Mutating an antibody Fv against a Cardiobacterium PepSY domain-containing protein

Target, a PepSY domain-containing protein from Cardiobacterium: MQKILLTALFAASFSAVAAPVNSEDAAFAAALAALEKHKLTSLKTECLFFDAAEEGDNYQINVHEKHDATCGGDPNTAPRLFTLTVAKADGKVSVDDPVSGETRVLE

Starting Fv, with heavy (HC) and light (LC) chains each numbered sequentially: VH: EVQLVESGAEVKKPGSSVKVSCKASGYSITSHIMHWVRQAPGQGLEWMGGIFLLFDKAYYAQKFQGRVTITADESTSTAYMELSSLRSEDTAVYYCARDRGGNGTGMDVWGQGTTVTVSS VL: QSALTQPASVSGSLGQSVTISCTGTSSDIGRNSYVSWYQQHPGKAPNLMIYETYRAPGVSNRFSGSKSGNTASLTISGLQAEDEADYYCSSFAPGSDPVFGGGTKLTVL

Structure prediction before any mutation:
């Protein structure tokens, strides 16, 4: 009895481990979490929008400025700020160093 | 409101060093490149280098490699540029400028500039 | 540093349009580069006007940016006296240092 309960408790903690990403929605959620955690922009999240494309072993998440009455800017435009890459295998998010061009995984 | 406030004007002798500070407010200096750009009297803008704390990296224009050191202190939200072995041709206004983010999409906030005069 | 080539000066009359060019190599102005434009009045810090082809916040719709081949262009329509300033282009790409053009003095006649 006691052995089964202890094993089930520790097995439940497995859900905290990074998981594969197999959809654009899951890729977007991973990218948004990394963007917020690492404060990749000073723009409020409500003033961003995203598009996603599947590319090989990754999803490419383009981050754009949202221009409207609340966020300001020219409402006919939505400039791209940067792109986040989400690995399908483990959901890790990366971004390129804009000066060196080296890719960095965001923890 | 995002602001960059630089340290005051400096008068220096040749061979000495200068360290200019740039205090940022209204945003996190970790998530944006802070650039350093100078402008000699009557001349154009010249990029010297920058720092991106997200990648824990400082970048230097080849012309200034070995003479410039760029650092930042997150706890005080302050970036620094130190230029050593000063010459008269280093007389310029020194600006800090925030990159708006992403892949270097533009310098959207500038400090007021620090005049450095190098004279014997 | 690599030079972005701008004309040293341009002029236009009040109410007219002018275009300032910025020419580089394909690596300076190509698809992987971000081109930006700055206005600088005497004694002031530069102001970001255009990033890529988009206006910076608060910038009049009289200012527009475009890019074709190895040339970026800043167009100012409906010239006003306060448009008289120095204008700099800049390019920035992963793996390269940011560079500025030599600057263009705009005179409003």
């Amino acid at each position: 009895m006691q052995k089964i309960l202890l094993t089930a408790l520790f097995a439940a903690s497995f859900s905290a481990v990074a998981a594969p990403v197999n959809s654009e929605d899951a890729a977007f959620a991973a990218a948004l979490a990394a963007l917020e955690k690492h404060k990749l922009t000073s723009l409020k999240t409500e003033c961003l929008f995203f598009d996603a494309a599947e590319e090989g072993d990754n999803y490419q998440i383009n981050v754009h400025e949202k221009h409207d009455a609340t966020c300001g800017g020219d409402p006919n435009t939505a400039p791209r700020l940067f792109t986040l890459t989400v690995a399908k295998a483990d959901g890790k998010v990366s971004v390129d160093d804009p000066v060196s061009g080296e890719t960095r995984v965001l923890e | 409101e995002v602001q960059l406030v630089e340290s005051g004007a400096e008068v220096k002798k040749p061979g000495s060093s200068v360290k200019v500070s740039c205090k940022a407010s209204g945003y996190s200096i970790t998530s944006h490149i802070m650039h350093w750009v100078r402008q000699a009297p009557g001349q154009g803008l010249e990029w010297m280098g920058g720092i991106f704390l997200l990648f824990d990296k400082a970048y230097y224009a080849q012309k200034f490699q070995g003479r410039v050191t760029i650092t930042a202190d997150e706890s005080t939200s302050t970036a620094y540029m130190e230029l050593s072995s000063l010459r008269s041709e280093d007389t310029a206004v020194y600006y800090c400028a925030r990159d708006r983010g992403g892949n270097g999409t533009g310098m959207d906030v500038w400090g007021q500039g620090t005049t450095v005069t190098v004279s014997s | 540093q690599s030079a972005l080539t701008q004309p040293a000066s341009v002029s236009g009359s009040l109410g007219q349009s002018v275009t300032i060019s910025c020419t580089g190599t394909s690596s300076d102005i190509g698809r992987n580069s971000y081109v930006s434009w700055y206005q600088q009045h005497p004694g002031k810090a530069p102001n970001l006007m255009i990033y890529e082809t988009y206006r910076a916040p608060g910038v009049s719709n009289r200012f527009s940016g475009s890019k074709s081949g190895n040339t970026a262009s800043l167009t100012i329509s409906g010239l006003q006296a306060e448009d008289e300033a120095d204008y700099y282009c800049s390019s920035f790409a992963p793996g390269s240092d940011p560079v500025f053009g030599g600057g263009t003095k705009l005179t409003v006649l």

All structures and outcomes here were computed predictions, and none was measured in a lab.

1. HC S31Y was worth a look, because it impaired predicted binding. The serine had hydrogen-bonded to the backbone of target K39 and rested against L40. With tyrosine, the binder had no reliable placement, suggesting too little room for a ring.

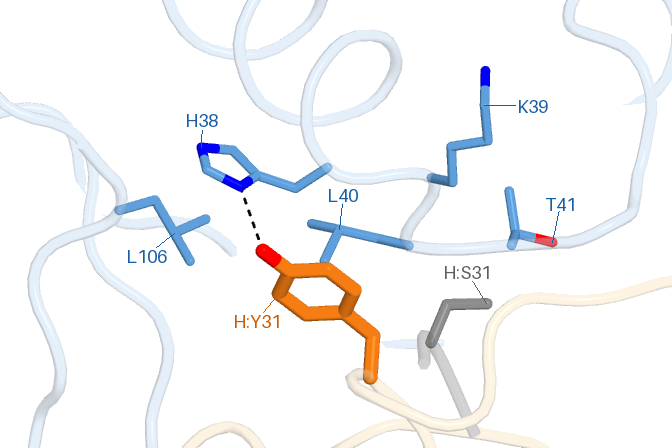
HC S31Y near target K39 and L40, with the old side chain gray, the new one orange and target residues blue. Only one of the repeated predictions is pictured each time, with dashes for its possible hydrogen bonds; the text follows the consensus of the predictions, so the two can differ.

2. The LC P57F substitution enhanced predicted affinity and entered the parent sequence. Proline had made no steady contact, whereas phenylalanine reached target E65, H67 and G73. The added surface plausibly explained the gain, although HC H32 lost its hydrogen bond to target S42.

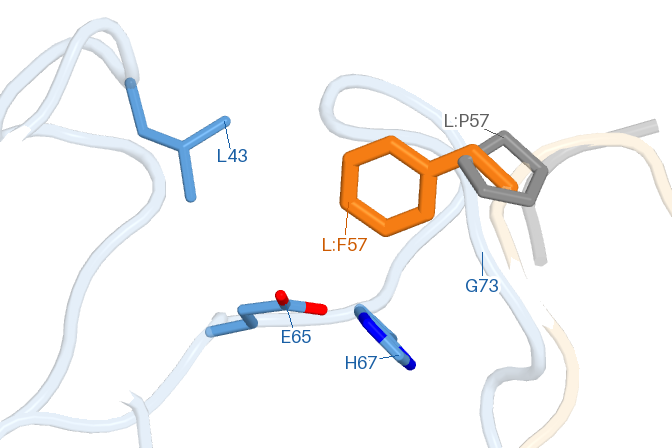
LC P57F with target L43, E65, H67 and G73.

3. The short version for HC S28T/F55R/R100S: much worse predicted binding. HC S28 had touched target K39, HC F55 had covered target V95, D96, D97 and R104, and HC R100 had formed a salt bridge with target E65. The variant could not be placed confidently, and no single mutation could be blamed.

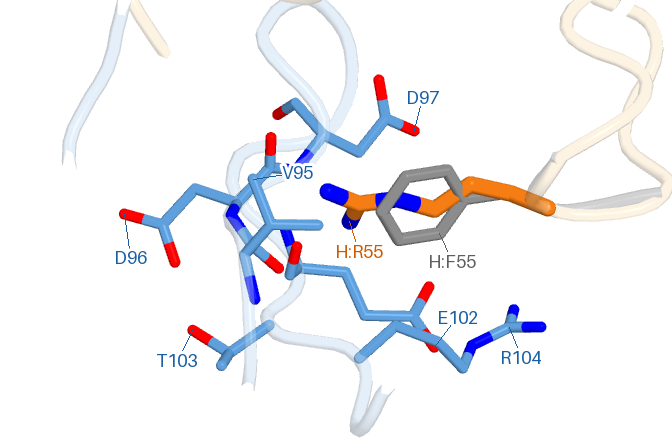
HC F55R laid onto the parent's pose, near target V95, D97 and R104.

4. HC F55E/R100L with LC S96D probably impaired binding severely, going by the prediction. The binding arrangement became uncertain. LC S96 had only grazed target V99, so the likelier costs were again the aromatic packing of HC F55 and the salt bridge of HC R100.

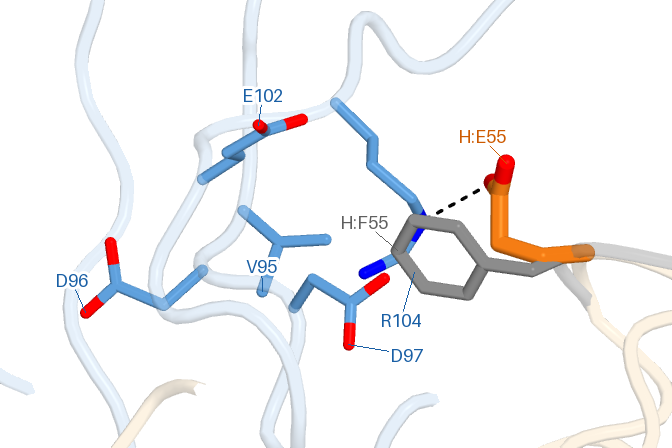
HC F55E beside target V95, D96, D97 and R104.

5. Carrying HC H32I, the binder formed a far weaker predicted interaction than the parent sequence did. Histidine had only brushed target L40, T41 and S42, yet isoleucine left no dependable model of the complex. Such light contacts did not explain so large a loss.

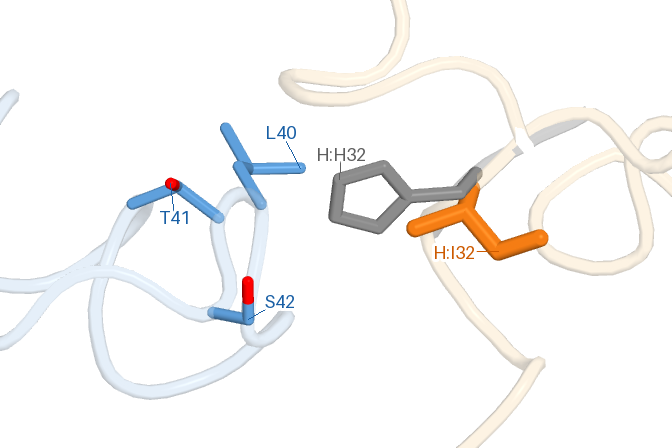
HC H32I next to target L40, T41 and S42.

6. With HC S31G, the complex was expected to form more readily, and the mutation was kept. Glycine gave up the hydrogen bond to target K39 and only skimmed H38, K39 and L40. Taken with step 1, this suggested that small size mattered more here than that bond.

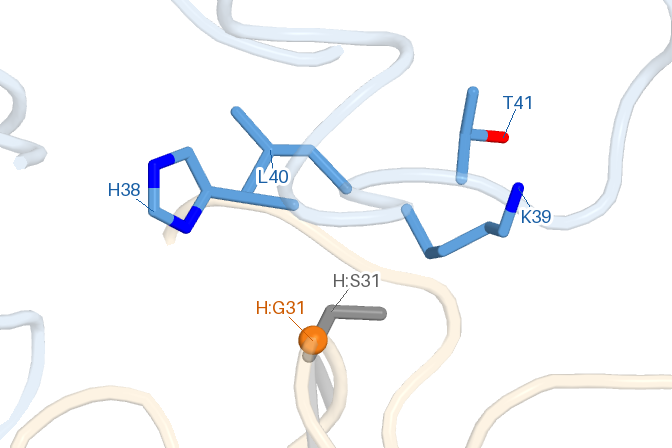
HC S31G alongside target H38, K39 and L40.

7. HC R100Y/G102F/T105D deserved a look, because it impaired modelled binding. HC Y100 replaced the salt bridge to target E65 with a hydrogen bond and leaned on L81. HC F102 reached the hydrophobic target residues L40, F82 and V95, while HC D105 grazed target R80 and L81. LC F57 lost contact with target L43, but the contacts did not clearly account for the decline.

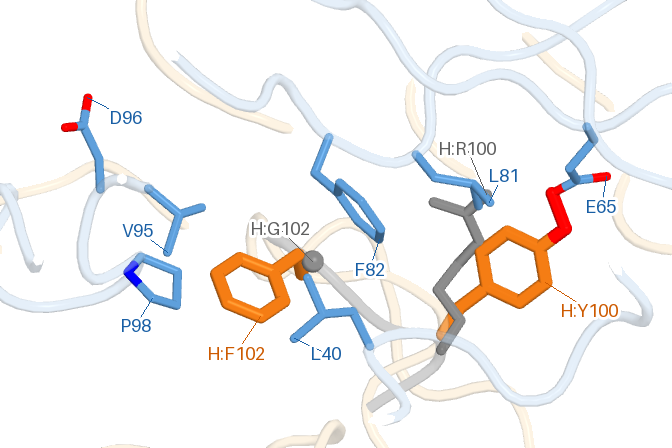
HC G102F and R100Y among target L40, E65, L81, F82 and V95.

8. The HC H32I/R100Y and LC Y34D/F92R substitutions reduced predicted affinity. HC I32 lost the histidine's packing against target T41, and HC Y100 met target T41 and L81 instead of E65. LC D34 dropped the hydrogen bond to target R80, and LC R92 retained target P98 but not V99. Any of these losses could have contributed.

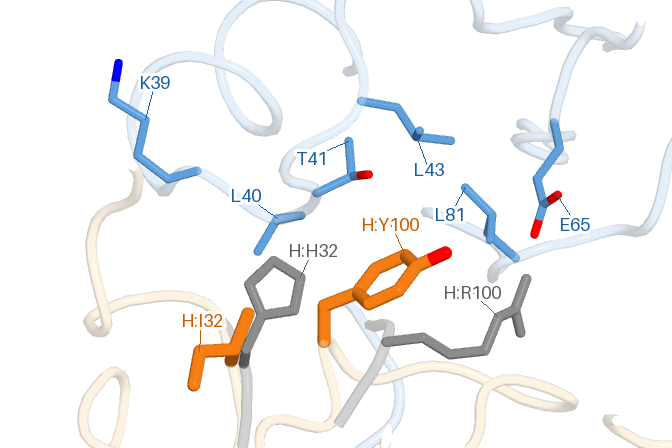
HC R100Y and H32I near target T41, E65 and L81, with the old binder laid onto the new pose.

9. In short, LC Y54M/G95R/S96E gave much worse predicted binding. LC Y54 had lain against target T77 and P79, while LC G95 had shared a backbone hydrogen bond with target V99, which LC S96 brushed. No trustworthy arrangement emerged. Losing the ring, or putting long charged residues into a closely fitted loop, may have been responsible.

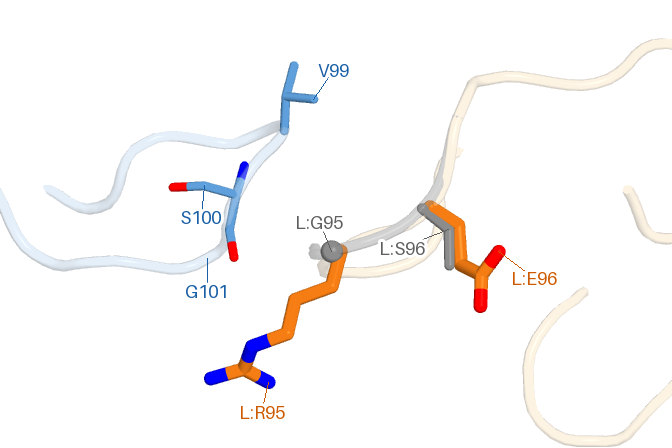
LC G95R and S96E laid onto the parent's pose, by target V99, S100 and G101.

10. HC I33L/R100Y/G101D/T105D probably improved binding, as modelled, and gave the new parent sequence. HC Y100 hydrogen-bonded to target E65 and pressed against L81, while HC D101 packed against target L81 and F82, where glycine had hardly reached. HC L33 loosened the contact with target P98, and HC D105 skimmed target R80 and L81. Since step 7 also contained HC R100Y/T105D, the accompanying mutations apparently mattered.

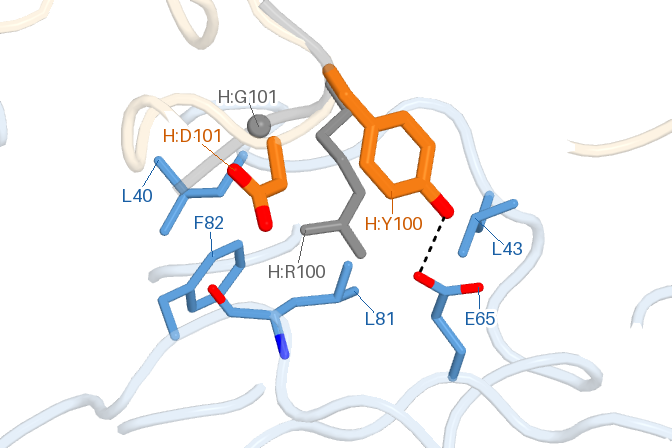
HC R100Y and G101D with target E65, L81 and F82.

11. Carrying LC Y54S/F57P/P94V, the binder made a far weaker computed interaction than the parent sequence did. LC S54 hydrogen-bonded to target T77 but lost P79, and LC P57 gave up target E65, H67, G72 and G73. LC V94, like the proline before it, made only glancing contacts. Removing two aromatic surfaces was the likely cost, consistent with step 2.

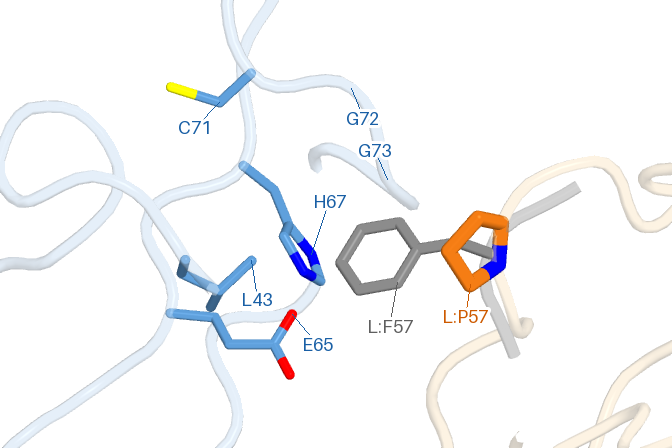
LC F57P near target E65, H67, G72 and G73.

12. After LC I29V, the complex was predicted to form about as readily as before, and the parent sequence stayed unchanged. Neither residue contacted the target steadily, so trimming a methyl group presumably mattered little.

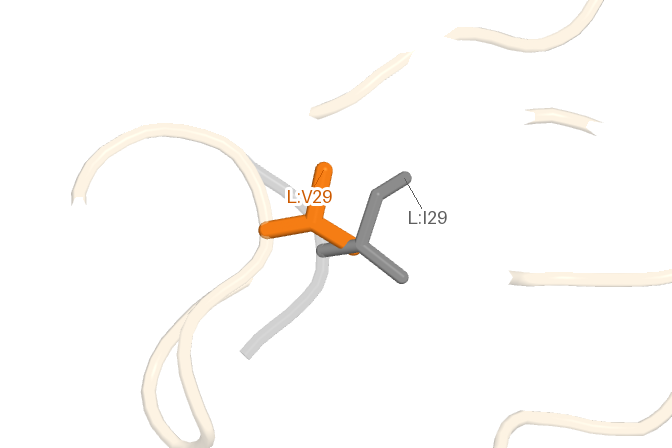
LC I29V, with no target residue close enough to draw.

13. HC Y59M with LC Y54W merited a look, because it sharply impaired predicted binding. HC Y59 had hydrogen-bonded to target D97 and touched V99, and LC Y54 had covered target T77 and P79. The variant had no convincing placement. Methionine's lack of a hydroxyl and tryptophan's bulk were both possible causes.

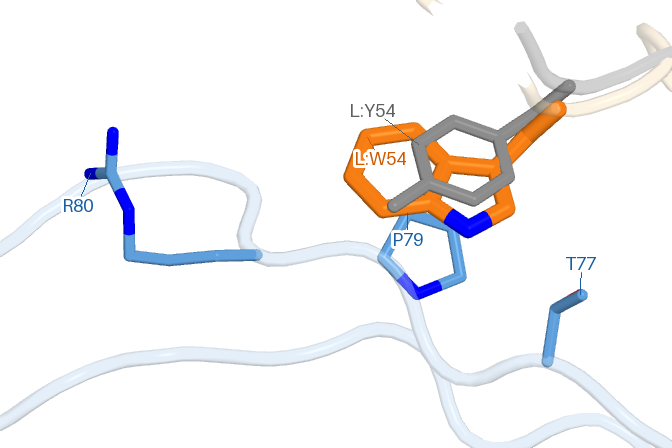
LC Y54W beside target T77, P79 and R80.

14. The HC S28T/G102F/N103S substitutions enhanced predicted affinity and were carried forward. HC F102 settled against target L40, F82 and V95, where glycine had offered no side chain. HC T28 preserved the contact with target K39, HC S103 kept the hydrogen bond to the target L81 backbone, and HC H32 regained its bond to target S42. Hydrophobic burial was an attractive explanation, but HC G102F was not isolated and had also appeared in the unfavorable step 7.

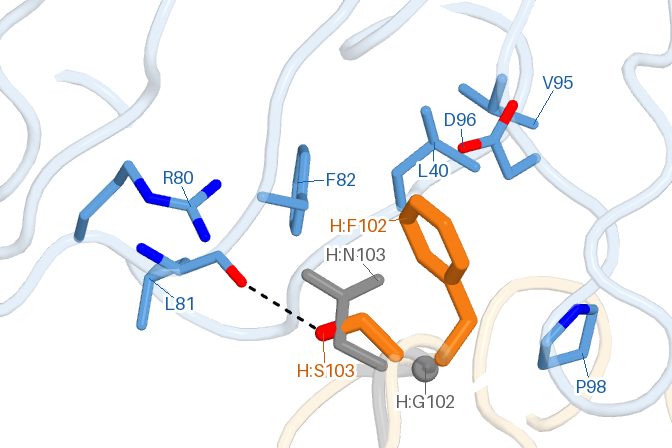
HC N103S and G102F among target L40, L81, F82 and V95.

15. The short version for HC L54R: far worse predicted binding. Leucine had nestled against target H38 and L106, and arginine left the binder's position unresolved. A long, charged side chain probably suited this partly hydrophobic spot poorly.

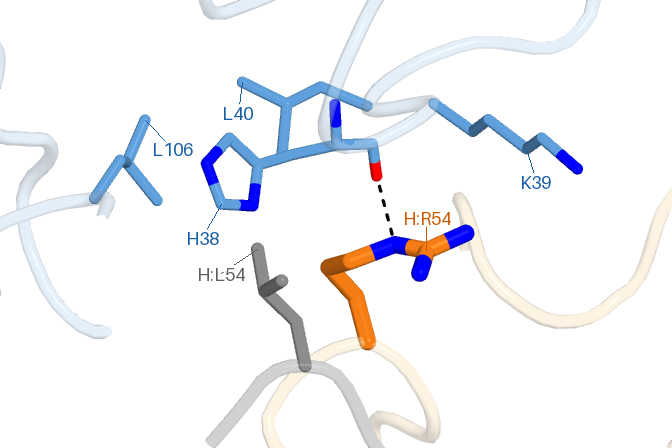
HC L54R near target H38, L40 and L106.

16. LC I29V/N32G probably impaired binding, according to the prediction. Neither position touched the target steadily before or after, so the contacts offered no explanation.

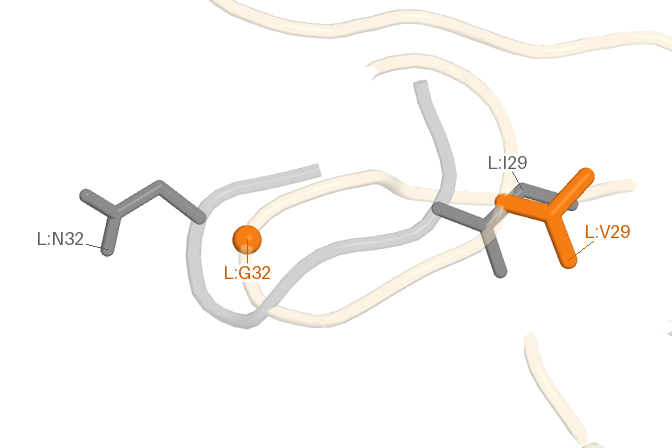
LC I29V and N32G, with no target residue near enough to show.

17. Carrying HC F52S and LC N32G, the binder formed a stronger predicted interaction than the parent sequence did, and both mutations were kept. HC S52 lost the ring's contact with target P98, and LC G32 made no steady contact. Elsewhere, HC L54 gained target L40, HC D105 packed against target L81, and LC Y34 hydrogen-bonded to that leucine's backbone, while HC K57 lost its salt bridge to target D97. The benefit may have come indirectly, from the interface resettling.

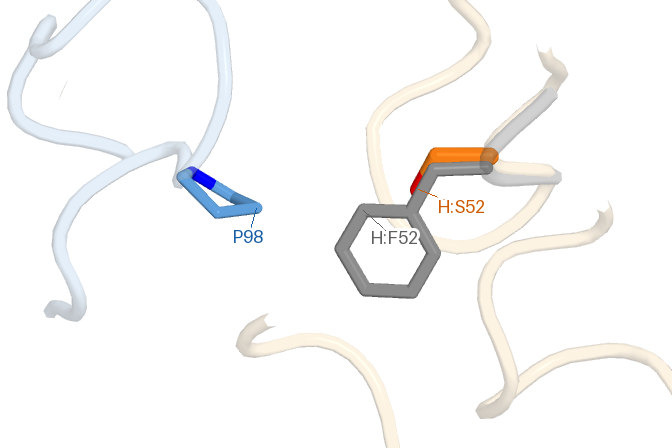
HC F52S beside target P98.

The best design came from step 17 and was predicted to bind far better than the start, with a confidently modelled interface. It carried HC S28T/S31G/I33L/F52S/R100Y/G101D/G102F/N103S/T105D and LC N32G/P57F.

Final sequence: VH: EVQLVESGAEVKKPGSSVKVSCKASGYTITGHLMHWVRQAPGQGLEWMGGISLLFDKAYYAQKFQGRVTITADESTSTAYMELSSLRSEDTAVYYCARDYDFSGDGMDVWGQGTTVTVSS VL: QSALTQPASVSGSLGQSVTISCTGTSSDIGRGSYVSWYQQHPGKAPNLMIYETYRAFGVSNRFSGSKSGNTASLTISGLQAEDEADYYCSSFAPGSDPVFGGGTKLTVL

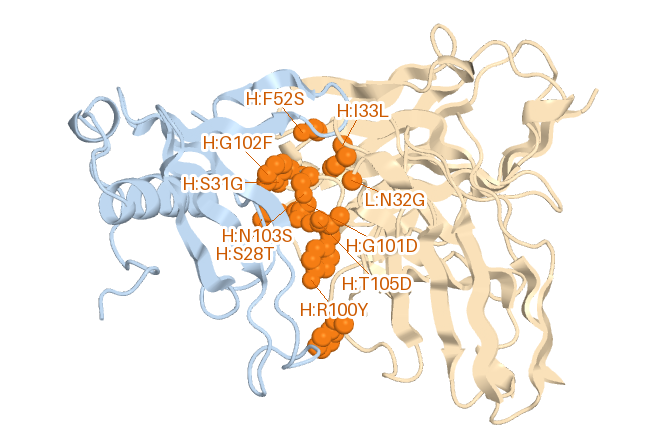
The final complex, with the target pale blue, the binder pale orange and side chains that differ from the start as orange spheres.

Overall, the predictions favored aromatic and hydrophobic packing, supported by hydrogen bonds. The clearest single gains were phenylalanine at LC 57 and glycine at HC 31. In the heavy chain, the favored design set HC L54 against target H38, L40 and L106, HC F55 against target V95, D97, P98 and R104, and the hydroxyl of HC Y59 on target D97. HC Y100 bonded to target E65, HC F102 covered target L40, F82 and V95, and the small, polar HC S103 held the target L81 backbone, though these three were favored only in combinations. In the light chain, LC Y51 engaged target E65, LC Y54 covered target T77 and P79, LC R55 paired with target D74, and LC F92, G95 and S96 met target P98 and V99.

The predictions argued against bulk at HC 31, isoleucine at HC 32 and arginine at HC 54. They also disfavored every combination that put a charge at HC 55 or replaced LC Y54. Not every ring at the interface was needed, however, as the favored design did without HC F52.